# Side-chain changes in a minibinder against staphylococcal TRAP

The target was the signal transduction protein TRAP from Staphylococcus.

Target sequence: MLLSDGIKVGIHYMRRRHLMEILDVNKNYRIRFEDLVYIDKNNETKAYQPLDVIGNPIKESYVVLNYIKVLEGHSETFEQQCFEKDFYLEERDGFQGYYFLRLENDVDQYLIITLWQDVQYYEDWFASEGFQQAFREIIECDIVNCQLTYKISFYDETFKRAF

Starting binder sequence: MYVVTEELLKAVVERAIRRYFRENGPSEEERERVSERGLERRLRELIEAGVELTAIEVRALVFEMLDEFLR

Predicted structure:
Amino acid sequence: MLLSDGIKVGIHYMRRRHLMEILDVNKNYRIRFEDLVYIDKNNETKAYQPLDVIGNPIKESYVVLNYIKVLEGHSETFEQQCFEKDFYLEERDGFQGYYFLRLENDVDQYLIITLWQDVQYYEDWFASEGFQQAFREIIECDIVNCQLTYKISFYDETFKRAF
Amino acid sequence: MYVVTEELLKAVVERAIRRYFRENGPSEEERERVSERGLERRLRELIEAGVELTAIEVRALVFEMLDEFLR
């Protein structure tokens, strides 16, 4: 079969995006889920390219952000590890979404976002083998130069959407 | 747009296959009939023909191929 226009059309349909934003009113921290994922904080915006997405963000969530900087020259290995390991996220009660992201125009900086219905569901996963024997090994690997973790409760009712 | 490289393709396909069987629950016999290398080869042919695919798109194509194969 030739590479057909039908395949190209199917790919274009799969690229339709679902706009959503999550705002932490206490910290002026906004996450916008568009074609890219934008982090707005302190009048600065950083754009992240999605490498993998599981699930969908929900307006009210407990959000964990893992900012990761990888040693120069090791980004492909880091990415392979993230795809090869199973974090057992999809089977968790209260799991809402997983975003594996790379900083736009940068080869060594990543952001992993996990979204949960509330903190207790995250803590159950944190105690599990999915985190302790898979996810933790990724973020504490010797090719990870540094990482920072933020845990943020978001809610969505500060906005009125007239349109 | 992050395009899956030839080096990353195997890991992305394997993850997609694991997710398909977790979500859809095919029998053990159906899992044994699936050729992981065959799926990878078909997708590699697309990449070699110049089709640019994200990991999300690779997953969607893997799901479509498995749905068709296991009907």
């Amino acid at each position: 079969m030739l590479l057909s226009d039908g395949i190209k059309v199917g790919i274009h349909y799969m690229r339709r995006r679902h706009l959503m934003e999550i705002l932490d009113v206490n910290k002026n921290y906004r996450i916008r889920f568009e074609d890219l994922v934008y982090i707005d904080k302190n009048n600065e915006t950083k754009a992240y390219q999605p490498l993998d997405v599981i699930g969908n963000p929900i307006k009210e969530s407990y959000v964990v952000l893992n900012y990761i900087k990888v040693l120069e020259g090791h980004s492909e290995t880091f990415e392979q590890q993230c795809f090869e390991k199973d974090f057992y996220l999809e089977e968790r009660d209260g799991f809402q979404g997983y975003y594996f992201l790379r900083l736009e125009n940068d080869v060594d900086q990543y952001l992993i976002i996990t979204l949960w219905q509330d903190v207790q569901y995250y803590e159950d996963w944190f105690a599990s083998e999915g985190f302790q024997q898979a996810f933790r090994e990724i973020i504490e690997c010797d090719i990870v130069n540094c990482q920072l973790t933020y845990k943020i409760s978001f809610y969505d009712e500060t906005f009125k959407r007239a349109f | 747009m992050y395009v899956v490289t030839e080096e990353l393709l195997k890991a992305v396909v394997e993850r997609a296959i694991r997710r398909y069987f977790r979500e859809n629950g095919p029998s053990e016999e159906e899992r044994e009939r699936v050729s992981e290398r065959g799926l990878e080869r078909r997708l590699r042919e697309l990449i070699e023909a110049g089709v640019e695919l994200t990991a999300i798109e690779v997953r969607a194509l893997v799901f479509e191929m498995l749905d068709e194969f296991l009907r």

Every structure and binding outcome described here was computed, not measured.

## 1. A11→E

Changing A11→E in the binder's first helix weakened the modelled interaction. Alanine had only grazed target Q80, F83 and E84, and the variant could not be placed reliably on the target. Glutamate may have been too bulky for the space, and its charge would be a poor match for target E84. The starting design remained the parent.

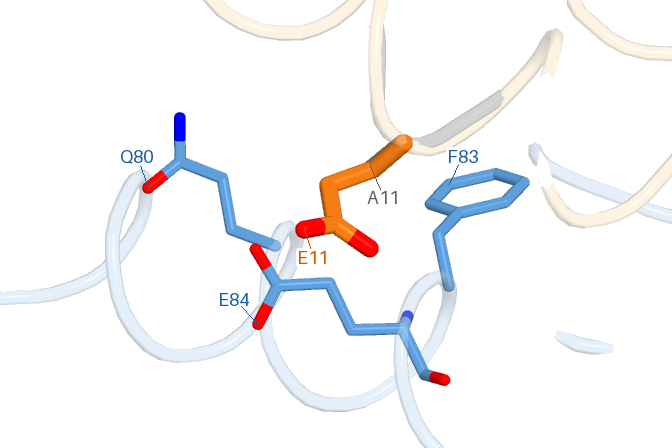
A11→E laid onto the parent's pose, with the old side chain gray, the new one orange, and target Q80, F83 and E84 blue. Throughout, dashed lines are the polar contacts of just the one model drawn; some don't hold up in repeat predictions, and the text doesn't count them.

## 2. A11→L

The modelled interaction also got weaker with A11→L, and the change was dropped. Leucine could in principle have built on alanine's light contact with target F83, but no dependable binding pose emerged. Since both a charged and a hydrophobic replacement fared worse, limited room seemed a likelier cause than charge alone.

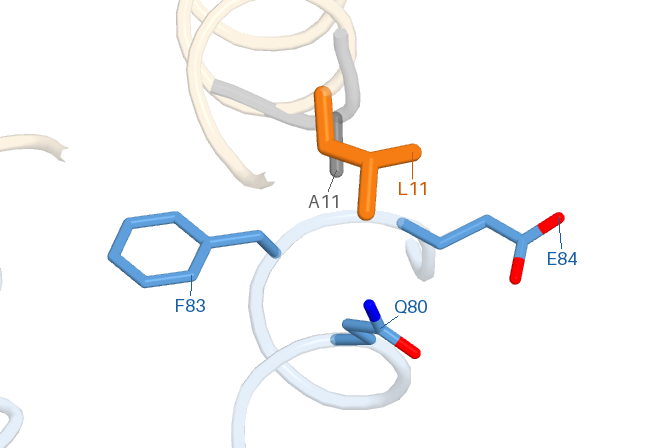
A11→L beside target Q80, F83 and E84.

## 3. R22→Y

R22→Y, farther along the first helix, gave a weaker modelled interaction. Arginine had formed salt bridges with D86 and E90 in a target loop, whereas the tyrosine variant's placement was uncertain. A neutral ring cannot balance two carboxylates, which suggested that this acidic patch preferred a positive partner. The parent kept arginine.

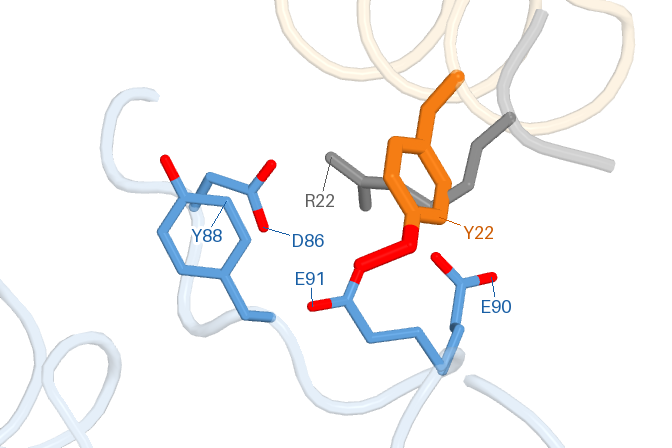
R22→Y with target D86, Y88, E90 and E91.

## 4. A11→L and A60→K

Together, A11→L and A60→K made the modelled interaction weaker, and neither was kept. In the parent, binder A11 lay lightly against target Q80, F83 and E84, while A60 in helix 4 rested on target M14. The variant had no trustworthy pose. Because A11→L had already been unfavorable alone, the lysine's own effect could not be judged.

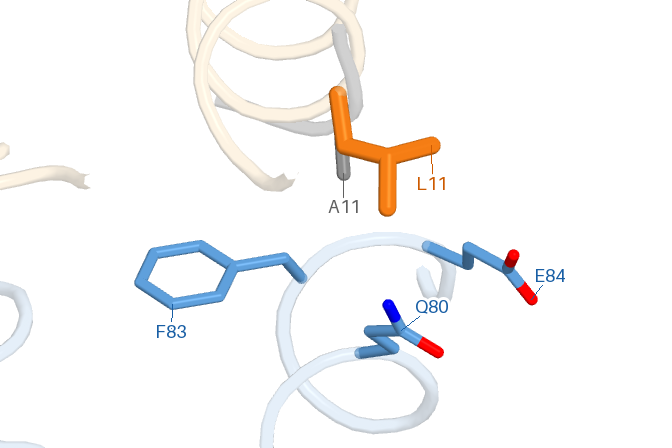
The A11→L change of this pair, near target Q80, F83 and E84.

## 5. E7→K

With E7→K in the first helix, the modelled interaction grew stronger. Glutamate had sat against target E76, putting two negative charges close together, and had made a backbone hydrogen bond to target Q80. Lysine kept the contact with E76 but not the hydrogen bond. No salt bridge appeared, so relief of repulsion was the likeliest explanation. This variant became the parent.

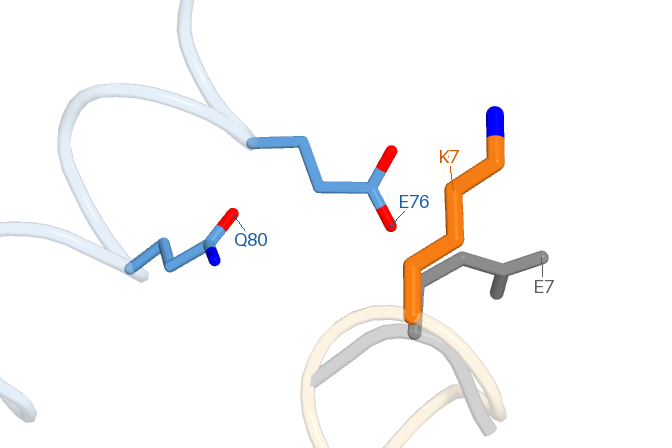
E7→K next to target E76 and Q80.

## 6. L8→K and V51→F

Pairing L8→K with V51→F left the modelled interaction far weaker. Binder L8, in the first helix, had nestled against target E79 and Q80, while the binder's loop residue V51 only brushed target I11. The variant found no convincing pose. Lost leucine packing or the bulk of phenylalanine could have been responsible, but the two were not separated. Both were discarded.

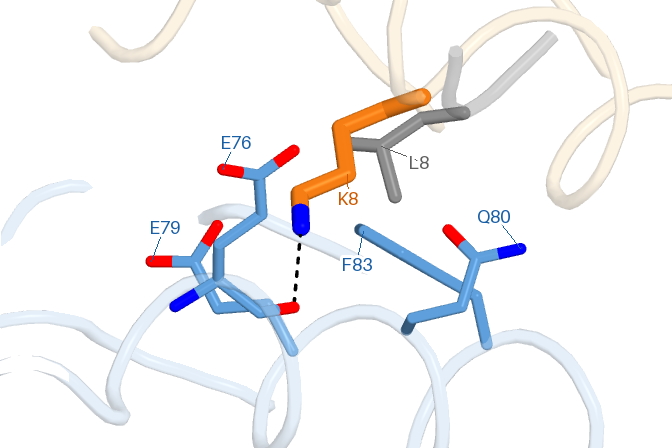
L8→K among target E76, E79, Q80 and F83.

## 7. E52→K

Reversing a charge in a binder loop with E52→K left the modelled interaction about the same. Glutamate had made a backbone hydrogen bond to target R15, whereas lysine had no lasting contact. Elsewhere, binder E23 came near the similarly charged target E90. The hydrogen bond appeared dispensable, and the parent was retained.

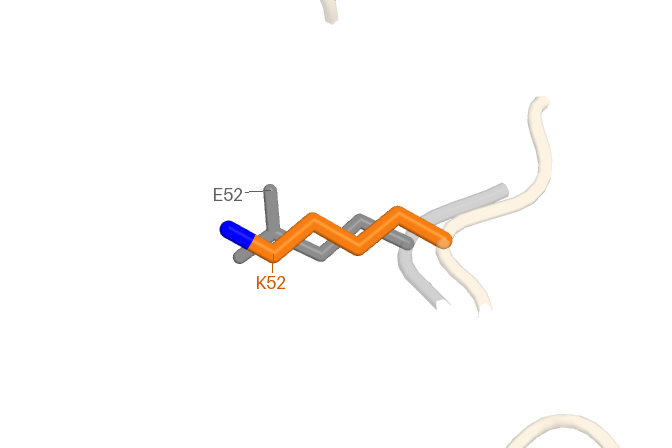
E52→K, with no target residue near enough to be drawn.

## 8. I56→A

Trimming a helix 4 side chain with I56→A weakened the modelled interaction. Isoleucine had packed against V53 in a target strand, and with alanine the binder's position became uncertain. A single methyl group probably offered too little hydrophobic surface to cover this strand. The change was not carried forward.

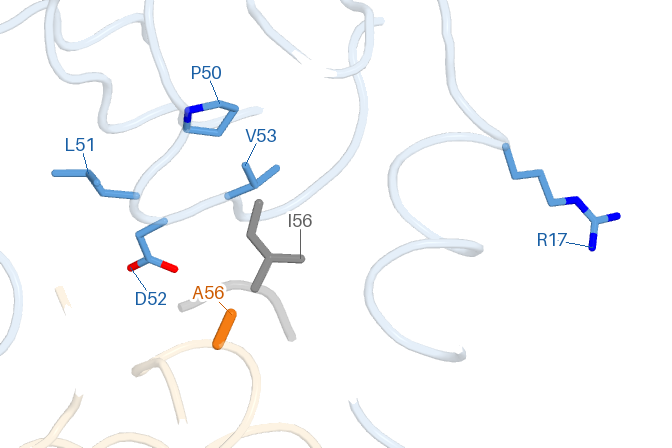
I56→A with target R17, P50, L51, D52 and V53.

## 9. Y2→K

A weaker modelled interaction followed Y2→K in the binder's N-terminal loop. Tyrosine had lain against target Q49, L51, E79 and R102 and hydrogen-bonded to E79. No reliable pose was found with lysine, whose slender, flexible chain may have been a poor substitute for a flat group that both packed and bonded. Tyrosine stayed in the parent.

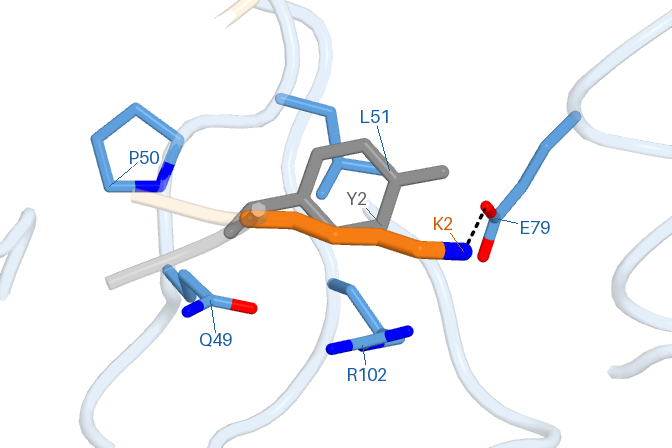
Y2→K among target Q49, P50, L51, E79 and R102.

## 10. R15→E

The modelled interaction became far weaker with R15→E in the binder's first helix. Arginine had formed a salt bridge with target D52, hydrogen-bonded to the backbone of target C82 and leaned on target F83. The variant could not be positioned with confidence. Glutamate probably turned attraction to D52 into repulsion, and the change was rejected.

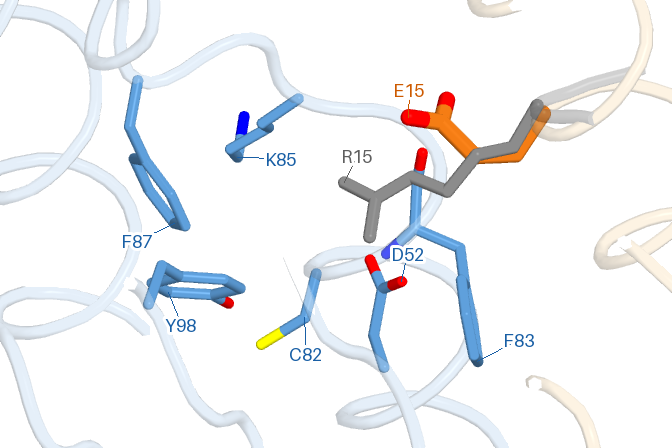
Binder R15→E with target D52, C82, F83, K85, F87 and Y98.

## 11. I56→L

I56→L in helix 4 strengthened the modelled interaction. The side chain's packing moved from target V53 to target D52. Elsewhere, binder L8 gained contact with target F83, and binder R22 lost a salt bridge with target E91. Leucine retains the bulk that alanine lacked but branches farther from the backbone than isoleucine, which may have seated the binder better on the strand. It joined K7 in the new parent.

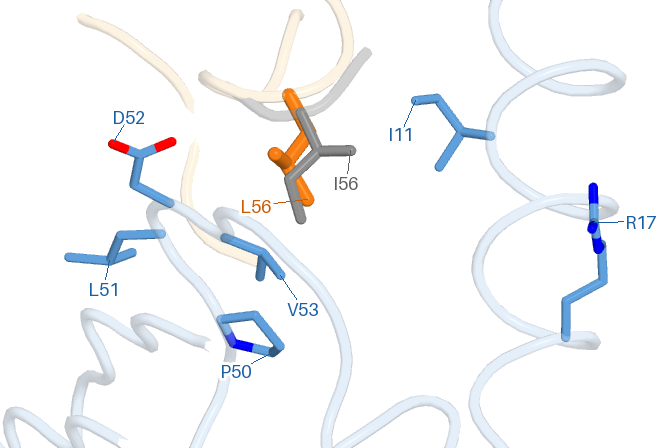
I56→L beside target I11, R17, P50, L51, D52 and V53.

## 12. Y2→R

The change Y2→R made the modelled interaction far stronger. Arginine preserved the backbone hydrogen bond to target Q49 and the packing against target L51 and R102, though it no longer packed against Q49. Where tyrosine had hydrogen-bonded to target E79, arginine lay against that residue and formed salt bridges with both it and target E76.

Those bridges apparently outweighed the nearby positive charge of target R102 and the loss of packing between binder R22 and target E90. Charge alone seemed insufficient, since lysine had been unfavorable here in an earlier parent. Arginine's flat guanidinium group can pack somewhat like a ring while donating hydrogen bonds in several directions. This variant became the parent.

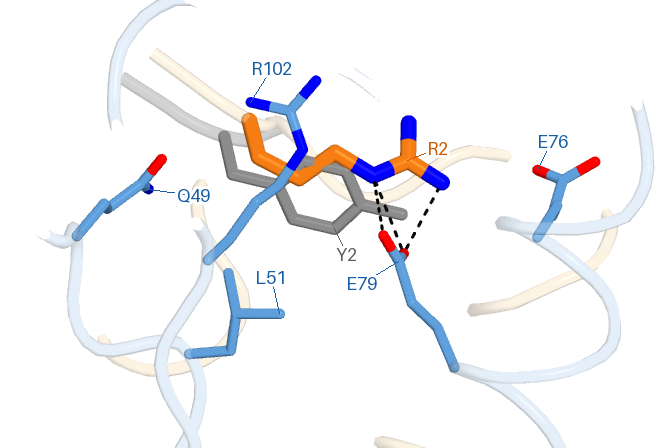
Y2→R among target Q49, L51, E76, E79 and R102.

## 13. E14→N and A55→S

The modelled interaction got stronger when E14→N and A55→S were made together. Binder position 14, in the first helix, had no persistent target contact before or after. In helix 4, serine kept alanine's packing against target F83 and added a hydrogen bond to the backbone of target L51. Meanwhile, binder R19 lost its hydrogen bond to the backbone of target V53.

Serine's new bond was a plausible contributor, but so was removing a negative charge from a binder facing an acidic site. Neither change was tested alone, and both passed into the new parent.

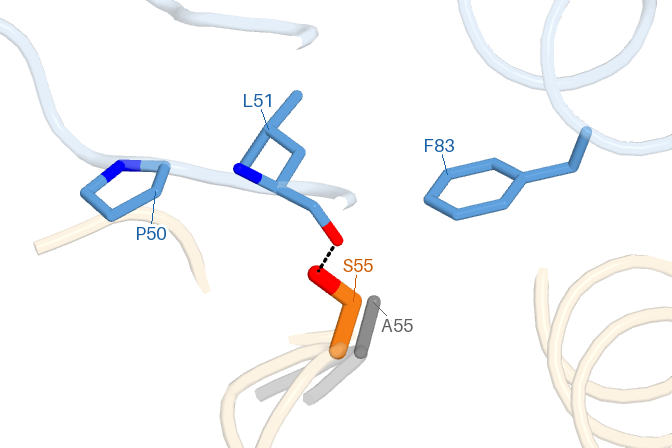
A55→S next to target P50, L51 and F83.

## 14. F63→Y

Adding a hydroxyl in helix 4 through F63→Y made little difference to the modelled interaction. Neither ring engaged the target consistently. Binder R19 switched its salt bridge from target E90 to target D52, while binder L8 and L46 gained contacts with target E76 and L3, respectively. These shifts brought no net benefit, and the parent stood.

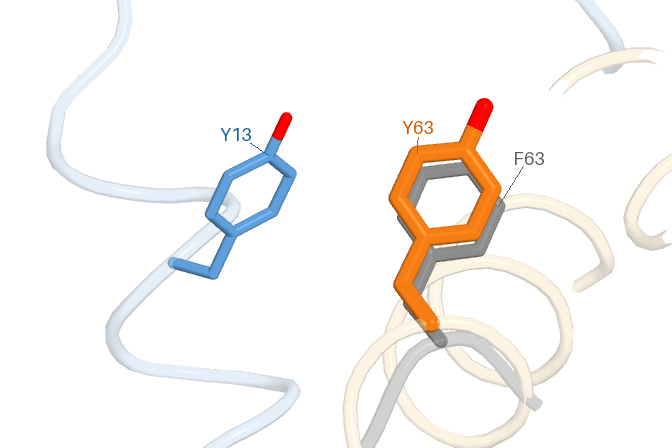
F63→Y with target Y13.

## 15. R15→K

After R15→K in the binder, the modelled interaction was essentially unchanged. Lysine maintained the salt bridge with target D52 and the packing against target F83. It also packed against D52, but lacked arginine's hydrogen bond to the backbone of target K85. Elsewhere, binder L61 gained contact with target I7. Set beside the glutamate variant, this suggested that positive charge mattered more here than arginine's particular shape. The parent kept R15.

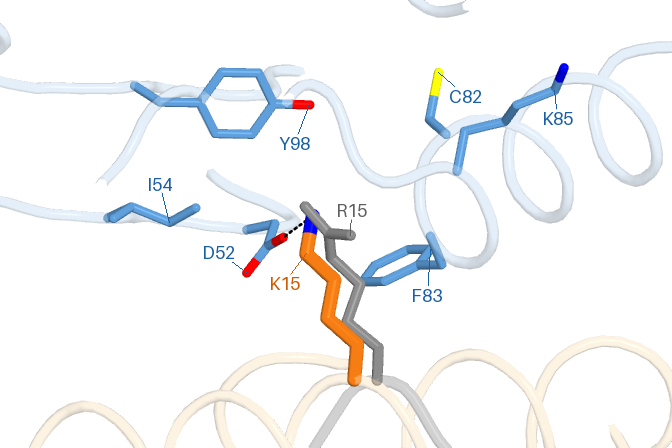
Binder R15→K with target D52, I54, C82, F83, K85 and Y98.

## 16. E23→Q

Neutralizing a first-helix charge with E23→Q neither strengthened nor weakened the modelled interaction appreciably. Glutamate had no stable target partner in the parent, and glutamine found none, consistent with a position outside the interface. The change was not adopted.

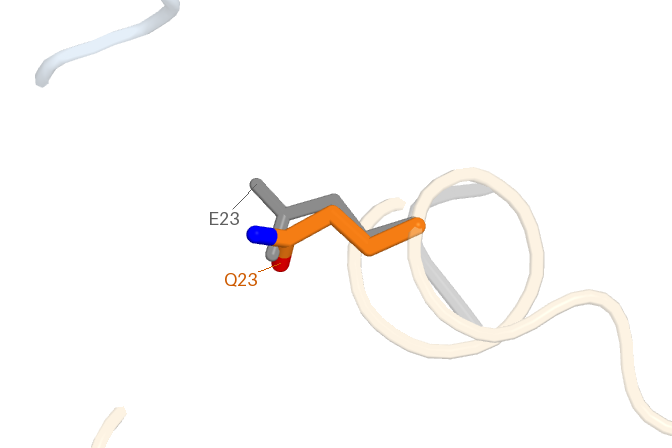
E23→Q, with no target residue close enough to appear.

## 17. T5→I and A11→V

A far weaker modelled interaction resulted from combining T5→I with A11→V. Binder T5, in the N-terminal loop, had packed against and hydrogen-bonded to target E76, while A11 skimmed target Q80, F83 and E84. The variant's pose was unresolved. Isoleucine lacks threonine's hydroxyl, and valine added bulk where larger residues had already fared poorly, so either or both could have contributed. The parent was unchanged.

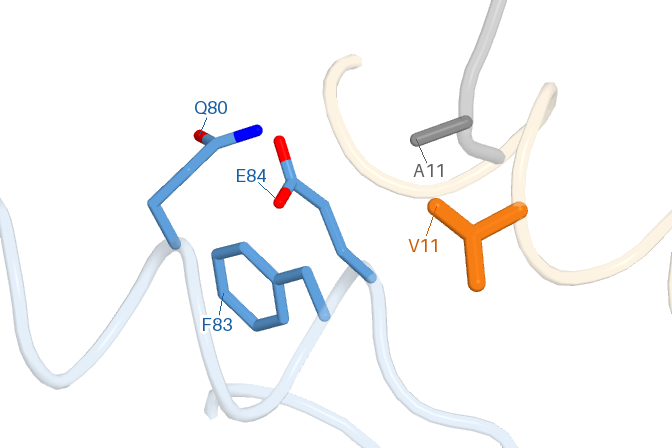
A11→V near target Q80, F83 and E84.

## 18. E23→Q and E57→D

With E23→Q and E57→D, the modelled interaction stayed about level. Binder position 23 again had no steady partner. In helix 4, E57 had no sustained contact in this parent, whereas aspartate packed against target I11 and formed a salt bridge with target R15.

Binder L8 and A60 gained packing against target E76 and M14, respectively, and binder R19 gained a salt bridge with target D52, while binder R2 lost packing against target E79. The contacts did not explain why these additions brought no gain. Neither change was kept.

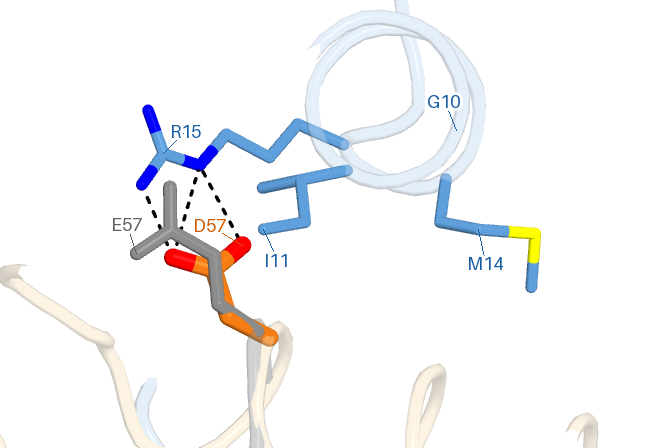
E57→D beside target G10, I11, M14 and R15.

## The resulting design and what the predictions favored

The best design was variant 13, carrying Y2→R, E7→K, E14→N, A55→S and I56→L. Its modelled interaction was far stronger than that of the starting design, and its interface was predicted with confidence.

Final binder sequence: MRVVTEKLLKAVVNRAIRRYFRENGPSEEERERVSERGLERRLRELIEAGVELTSLEVRALVFEMLDEFLR

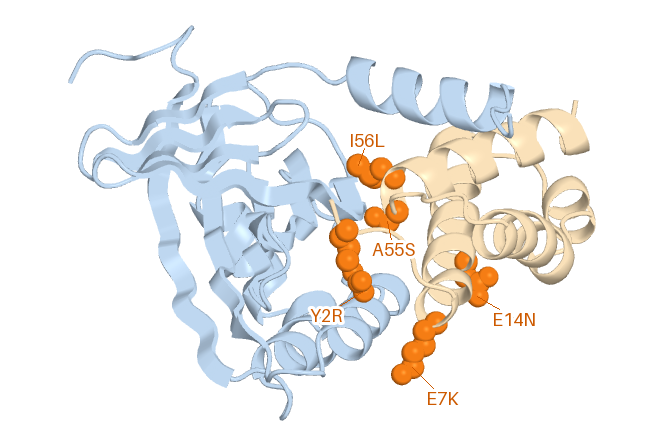
The whole final complex, with the target pale blue, the binder pale orange and the side chains that differ from the start as orange spheres.

Above all, the predictions favored positive side chains facing TRAP's acidic residues. Binder position 2 did best with arginine, which bridged target E76 and E79, and position 7 did better with lysine than glutamate beside E76. Position 15 accepted arginine or lysine against target D52. Binder R22 paired with target D86 and E90, and binder R19 and R59 supplied further salt bridges, although those two were never varied.

Around these charges, the models preferred closely fitting side chains on the binder: leucine at 56 against the target strand, and alanine at 11 beside target F83. Serine at 55 bonded to the target backbone and was favored in combination with asparagine at 14. Binder T5 and L8 also seemed worth preserving against the target helix, though each was altered only as part of a pair.

The predictions argued against acidic residues at binder positions 7 and 15, lysine at 2, tyrosine at 22, added bulk at 11 and truncation at 56. The changes tried at 23, 52, 57 and 63 offered little predicted benefit, even when new contacts appeared.